A surface that mixes hydrophobic side chains, exposed backbone and charged groups asks a binder for several kinds of chemistry at once, each in its own place. Such was the site on the alginate biosynthesis regulatory protein AlgR-like protein from Saccharospirillaceae, here the target of an 81-residue helical minibinder. All structures and binding outcomes described here were computed, not measured.

Target sequence: MRVLVVDDEPLARERLVRFLQDIDDVENIATASSGEEALSKLNDFRADVLLLDIRMPGLNGLSVADRVQQQEQPPAIIFCTAYDDHAMEAFQVRAQSYLLKPIQRQALTDALHTCRRLNRAQVQALDTQQQVDSLSVQHGREKEIWPLSDVYFFRAEQKYVMLFGLHGERVVDESLKALEQRFASSFVRVHRNTLIARARVEKLYRDHEGGYWVRVRGVEEPIAVSRRHAREVRALFD

Starting binder: DTPAERRELMMIFISLNMARLVIQALQMYPSPLNRDLIEEVAEDLDRIAGRIEAVRHLAAARPLQEWLDSLRRQVEALQAQ

The two are predicted to dock like this:
């Protein structure tokens, strides 16, 4: 975590720097004594967090924040403010994090934890999108990334789960239950051992002996459907 | 209200705002992997509830309680997804 401290008072800046140096995940600390200096330093110092005094001569902290928020990947902003009765009114209209001066060590730690939580939520959403839209599989000594649209079905075979798709067959390290849970929007269980791609289901039918089968686009042979799952598969056509 | 009471009310307000920011991020970036984060903010709201209870004799505690109740409903909605 890279932190830029912006305050026009040298002792206030120095105090914050000392607190930040004791926080484990703070890697780099920079300082600025004005809003103008802060904007200039943000060109070269990639900040994850901006500790920003509101009341400064010249370009004030609210004006700095407005300019910083126009960036494509802005830092998280934590305003630093003196206590007075009017501060609560100003804060009610701003969607930002705040610290009251004199800043206490625990309050600074808590505010930085909030910034981590915001970043963690964004990163976890991106990771979930990758898991939903693609699958990593081992092929020889390499890992391949398959778009989920290239996967036709999964089948549990003895001790492992097989993936069948556009690029052939692969062994998958996840259980069929884990794959069903992970890909519930894209895959449906048709047999205790088989998941098929919902978008590729073309036809459900019965054979002469009463067995249920589905045609899957891209799969030459029909796939068996258990009687237990036939009702759920039929619901895909409603 | 005493200066100490006013400072505590402001600290509660700041804590609620921090929780609100996390809740907004969780709503903006939905993911099954967020379950731990959702539980963390629920625990934070429980701690804030205790702080509001300690100042319930102050008139300003009521709007903070109403805000807490609103944030709890939002967390419950996230937990139900």
């Amino acid at each position: 975590m890279r932190v830029l401290v912006v305050d026009d008072e040298p002792l206030a800046r120095e105090r914050l720097v000392r607190f930040l140096q004791d926080i484990d995940d703070v890697e780099n600390i920079a300082t600025a004594s004005s809003g103008e200096e802060a904007l200039s330093k943000l060109n070269d110092f990639r900040a994850d967090v901006l500790l920003l005094d509101i009341r400064m001569p010249g370009l004030n902290g609210l004006s700095v924040a407005d300019r910083v928020q126009q960036q494509e990947q802005p830092p998280a902003i934590i305003f630093c403010t003196a206590y007075d009765d009017h501060a609560m009114e100003a804060f009610q209209v701003r969607a930002q994090s705040y610290l009251l001066k004199p800043i206490q060590r625990q309050a600074l730690t808590d505010a930085l934890h909030t910034c981590r939580r915001l970043n963690r939520a964004q990163v976890q959403a991106l990771d979930t999108q990758q898991q939903v839209d693609s699958l990593s599989v081992q092929h020889g000594r390499e890992k391949e990334i398959w778009p989920l649209s290239d996967v036709y079905f999964f089948r549990a075979e003895q001790k492992y789960v097989m993936l069948f798709g556009l690029h052939g067959e692969r062994v998958v390290d996840e259980s069929l239950k884990a794959l069903e849970q992970r890909f519930a929007s894209s895959f449906v269980r048709v047999h205790r051992n088989t998941l098929i791609a919902r978008a590729r289901v073309e036809k459900l039918y019965r054979d002469h002996e009463g067995g249920y089968w589905v045609r899957v686009r891209g799969v030459e042979e029909p796939i068996a459907v258990s009687r237990r799952h036939a009702r759920e598969v039929r619901a895909l056509f409603d | 209200d005493t200066p100490a009471e006013r400072r505590e009310l402001m600290m509660i307000f700041i804590s609620l705002n921090m929780a609100r920011l996390v809740i907004q991020a969780l709503q903006m970036y939905p993911s099954p992997l967020n379950r731990d984060l959702i539980e963390e903010v629920a625990e934070d709201l429980d701690r804030i509830a205790g702080r509001i209870e300690a100042v319930r004799h102050l008139a300003a505690a009521r709007p903070l309680q109403e805000w807490l109740d609103s944030l709890r409903r939002q967390v419950e909605a996230l937990q139900a997804q």

In the starting model, the binder's first helix laid M10, F13 and I14 across a patch formed by target Y83, M88, F91, Y98 and L100, then ran past the target's A95–S97 loop. The binder's following loop and second helix met the target helix bearing R117, R120, Q124 and T128. Each step made one mutation in the parent sequence, meaning the best design up to that point.

## Step 1: A25F

The A25F variant, modelled in complex with the target, was seemingly a weaker binder than the parent sequence. Binder A25, in the first helix, had rested against target L118. The variant could not be placed reliably, so the new contacts were unknown, but a phenyl ring may have been too large for a space that suited a methyl group. Alanine was retained.

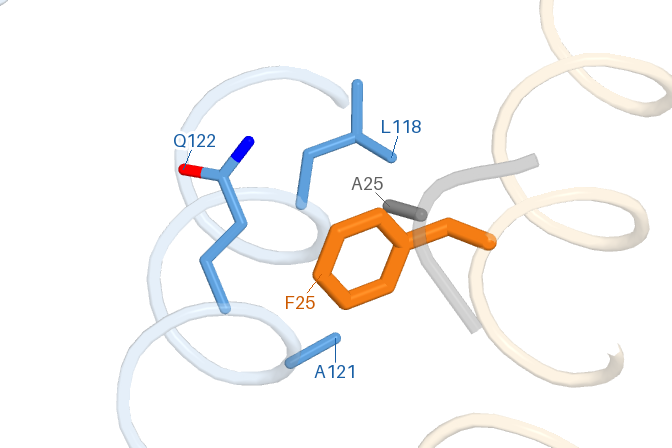
A25F beside target L118, A121 and Q122, with the old side chain in gray, the new one in orange and target residues in blue. Only one of the repeated predictions is pictured each time, with dashes for its possible hydrogen bonds; the text follows the consensus of the predictions, so the two can differ.

## Step 2: N34M

N34M on the binder brought predicted binding down relative to the parent sequence. N34, in the second helix, had only grazed target A121 and Q124, and the variant gave no dependable model of the complex. Such marginal contacts did not explain the loss. The mutation was dropped.

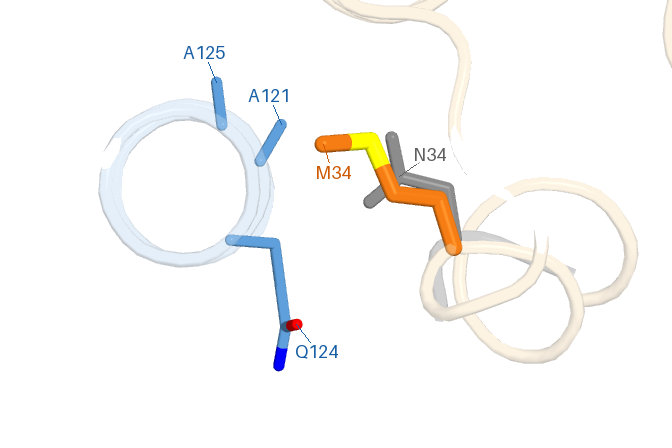
N34M with target A121, Q124 and A125.

## Step 3: S31D

Once S31D was made, the binder was expected to grip the target more loosely than the parent sequence did. From the loop before the second helix, S31 had formed hydrogen bonds with target T128 and the backbone of Q124. The variant's binding geometry was uncertain. Serine can donate a hydrogen bond whereas ionized aspartate can only accept, which may account for the loss. Serine stayed.

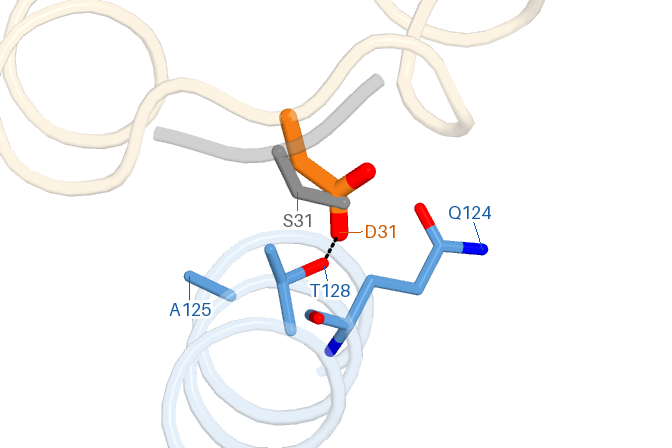
S31D near target Q124, A125 and T128.

## Step 4: M18N

According to the structural model, M18N increased binding to the target. Binder M18, midway along the first helix, had packed against target A111 and T114, while asparagine kept only the contact with T114. A short amide may have been a better neighbour for the threonine hydroxyl, although no new hydrogen bond appeared. M18N entered the parent sequence.

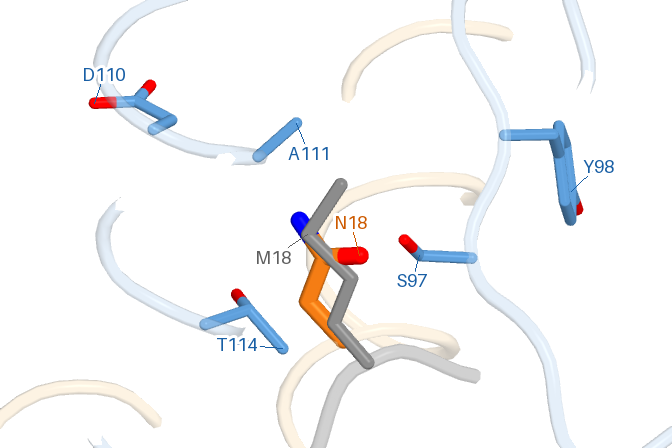
M18N among target S97, Y98, D110, A111 and T114.

## Step 5: L21P

Modelled with the target, the L21P variant appeared to be a far weaker binder. Binder L21 had lain against target A95, Q96 and S97, and no convincing complex emerged after the change. Proline lacks both leucine's reach and the backbone NH needed within a helix, so it probably removed this packing and distorted the first helix as well. Leucine was kept.

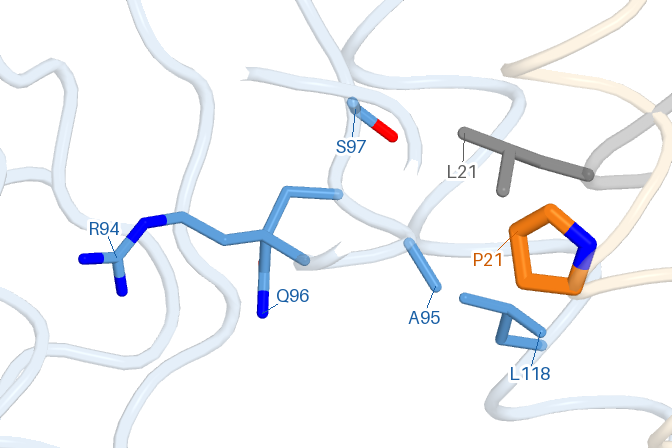
L21P with target R94, A95, Q96, S97 and L118.

## Step 6: L37N

With L37N on the binder, computed binding fell below that of the parent sequence. L37, in the second helix, had packed against target R117, R120 and A121. Arginine carries a hydrocarbon stem beneath its charged tip, and leucine plausibly covered these stems better than a small amide could. The variant's placement was too uncertain to confirm this, and the mutation was set aside.

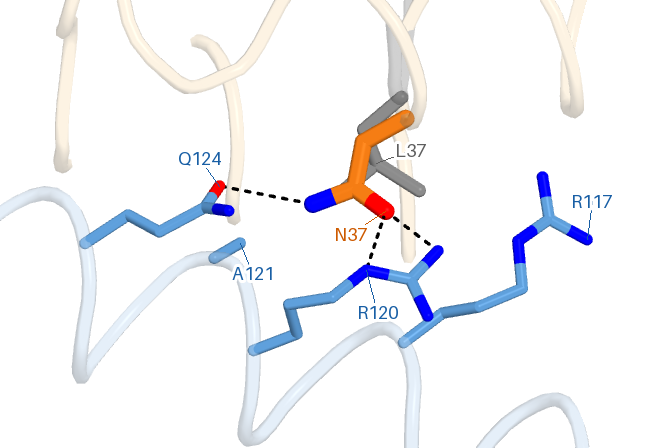
L37N facing target R117, R120, A121 and Q124.

## Step 7: N17Y

After N17Y, the binder was predicted to hold the target far more loosely than the parent sequence did. N17, in the first helix, had formed a hydrogen bond with the backbone of target Q96 and leaned on Y98. No trustworthy arrangement was found for the variant. Tyrosine probably could not reproduce that short polar link, and its ring may have crowded the target loop. Asparagine remained.

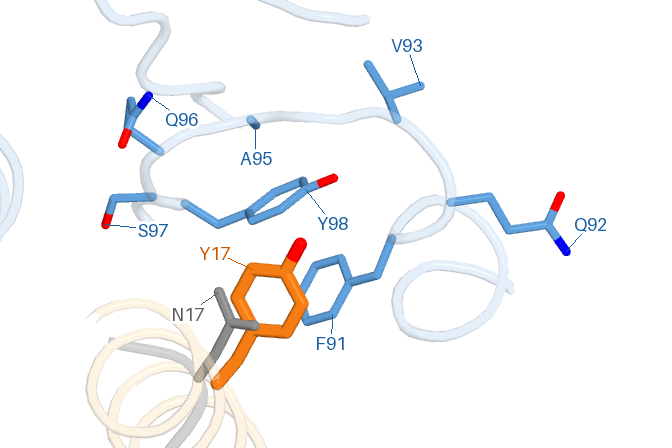
N17Y with target residues including F91, Q92, Q96 and Y98.

## Step 8: M10E

The structural model indicated that M10E increased binding. Binder M10, early in the first helix, had touched target Y83, M88 and L100. Glutamate kept Y83 and L100 but not M88, and binder R20 lost a hydrogen bond to the backbone of target R94. These losses did not explain the gain, though they showed that glutamate could still pack at this largely nonpolar patch. M10E was carried forward with M18N.

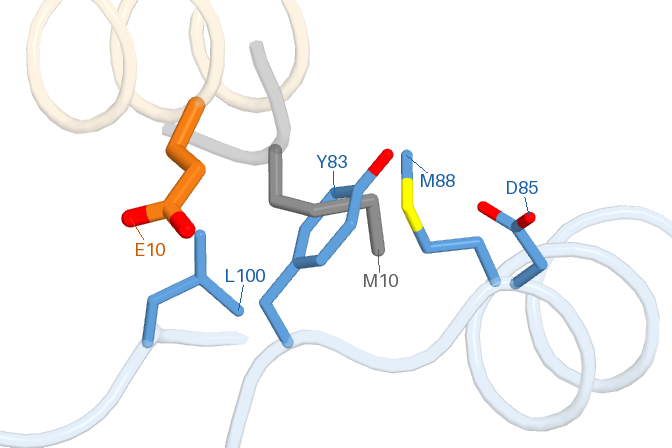
M10E beside target Y83, D85, M88 and L100.

## Step 9: A25P

The A25P variant, modelled with the target, seemed a much weaker binder. In the parent sequence, A25 now only brushed target L118 and A121, and the variant had no well-defined bound position. Proline probably disturbed the end of the first helix. Together with A25F, this suggested a need for a residue both small and comfortable in a helix, and alanine again stayed.

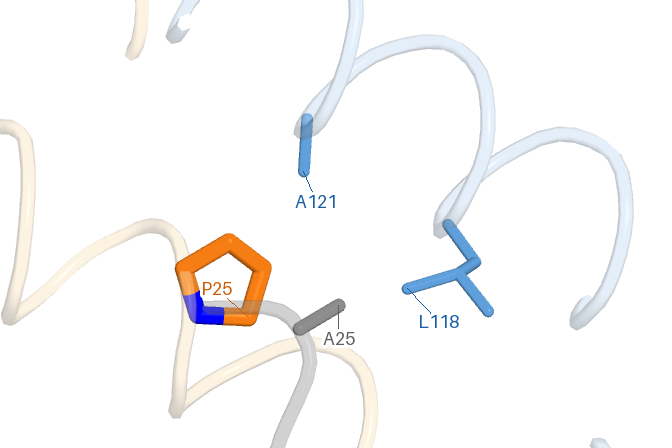
A25P near target L118 and A121.

## Step 10: M11E

M11E on the binder raised predicted binding above that of the parent sequence. M11, in the first helix, had scarcely reached target Q104, whereas glutamate packed against it. Binder R7 also gained a hydrogen bond to the backbone of target L100 and packing against L100 and Q104. In exchange, binder I14 lost contact with target L100, binder L21 with target Q96, and binder L33 gave up its backbone hydrogen bond to target Q124. A polar neighbour for Q104 and the recruitment of R7 may have outweighed these losses. M11E was kept.

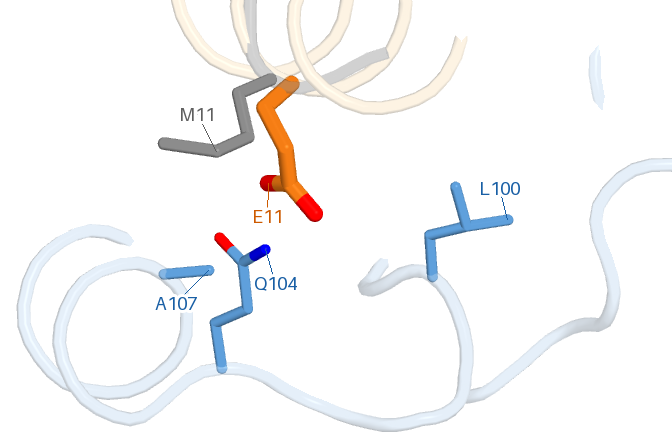
M11E with target L100, Q104 and A107.

## Step 11: L26K

Once L26K was made, the expected grip on the target was far looser than that of the parent sequence. L26, late in the first helix, had made only glancing contact with target A121, too little to explain so large an effect, and the variant yielded no reliable complex. The leucine may have supported the binder's own fold, in which a buried charge would be costly. The mutation was discarded.

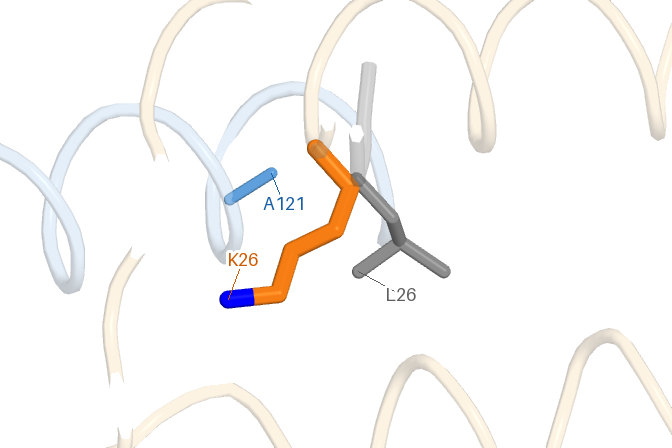
L26K near target A121.

## Step 12: D44G

According to the model, D44G sharply decreased binding. Binder D44, in the second helix, had formed a salt bridge with target R117. The variant could not be positioned with confidence, but glycine has no side chain to make that bridge, and its flexibility tends to destabilize helices. Either effect could have contributed. Aspartate was retained.

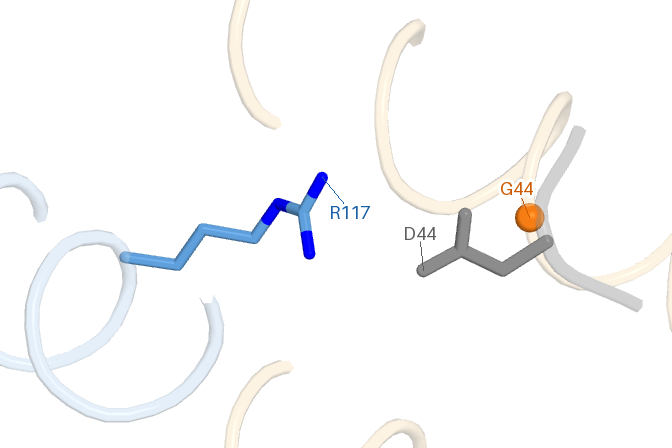
D44G opposite target R117.

## Step 13: W67F

The W67F variant, modelled in complex with the target, was seemingly a far stronger binder. W67, in the third helix, had just skimmed target Q92, and phenylalanine made no persistent contact with the target. Elsewhere, binder E10 lost its packing against target Y83, and binder R47 no longer lay close to the like charge of target R117. The smaller ring may have let the helices settle differently and eased that repulsion, though the contacts at position 67 could not themselves explain the gain. W67F joined the parent sequence.

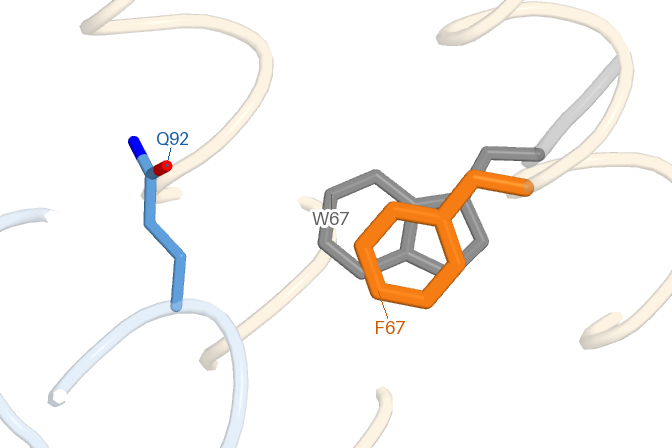
W67F with target Q92.

## Step 14: E10M

E10M on the binder, a return to the starting residue, sent predicted binding far below that of the parent sequence. By this stage E10 packed against target M88 and L100 and formed a hydrogen bond with Y98. Methionine lost that bond but packed more widely, against target Y83, A87, M88, F91 and L100. Binder F13 and I14 also gained contact with target F91, and binder R7 a hydrogen bond to the backbone of target K101.

Broader packing thus did not bring better predicted binding. The bond to Y98 may have helped to fix the helix in place, although glutamate had already been favored in step 8, before that bond appeared. Glutamate stayed.

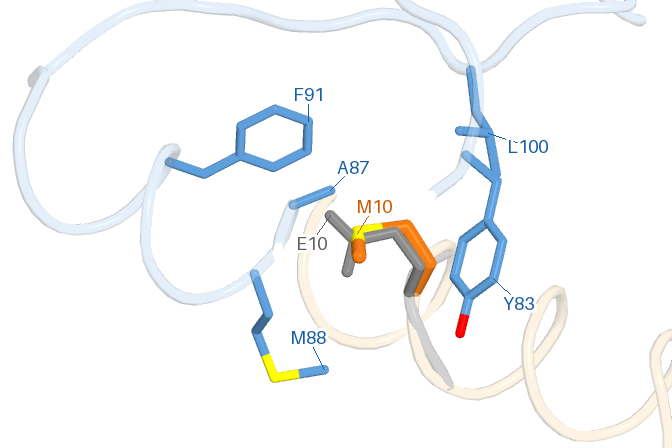
E10M, with the old binder laid onto the new pose, beside target Y83, A87, M88, F91 and L100.

## Step 15: R20L

With R20L in place, the binder was expected to grip the target less tightly than the parent sequence did. R20, in the first helix, had formed a hydrogen bond with the backbone of target Q92 and rested on A95, while leucine found no lasting partner on the target. Binder I14 regained target L100, but binder R47 again approached target R117. The lost hydrogen bond and renewed repulsion probably outweighed the added packing, and arginine was kept.

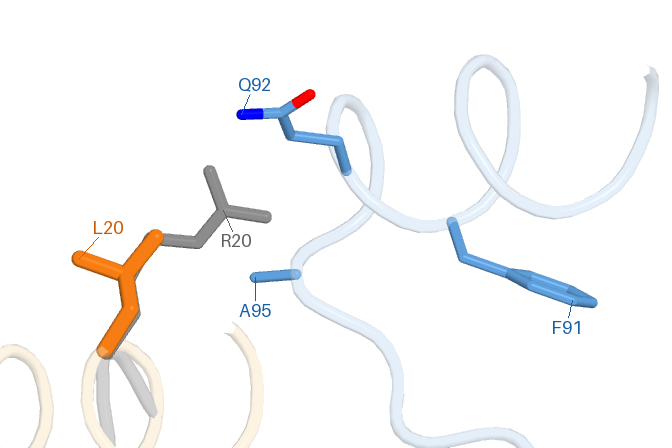
R20L near target F91, Q92 and A95.

## The resulting design

The best design carried M10E/M11E/M18N/W67F. It was predicted to bind far better than the starting binder, and its interface was modelled with confidence.

Final binder: DTPAERRELEEIFISLNNARLVIQALQMYPSPLNRDLIEEVAEDLDRIAGRIEAVRHLAAARPLQEFLDSLRRQVEALQAQ

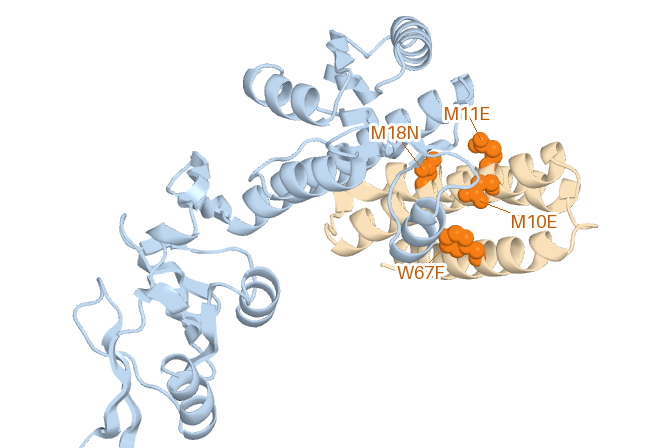
The whole final complex, with the target in pale blue, the binder in pale orange and the side chains of M10E/M11E/M18N/W67F as orange spheres.

## What the target asked of a binder

Along the binder's first helix, the predictions favored well-placed polar groups over methionine: glutamate at 10 beside target Y98, glutamate at 11 beside target Q104, and asparagine at 18 beside target T114. They also favored side chains able to bond to exposed target backbone, as binder N17 did at Q96 and binder R20 at Q92. Binder R7 played a similar part at target L100 and P102, but was never varied. Leucine at 21 supplied packing against the target loop, though it was compared only with proline.

Facing the target helix, the predictions favored a small hydroxyl at binder position 31, a hydrophobic side chain at 37 against the arginines, and an acid at 44 for target R117, alongside the salt bridges of the untested binder E40. At the margins of the interface, they preferred alanine at 25, leucine at 26, asparagine at 34, and phenylalanine over tryptophan at 67.

The changes to avoid, on these predictions, were proline within the first helix, aromatic bulk at 17 or 25, lysine at 26, aspartate at 31, glycine at 44, and the exchange of a hydrogen-bonding side chain at 10 or 20 for a purely hydrophobic one.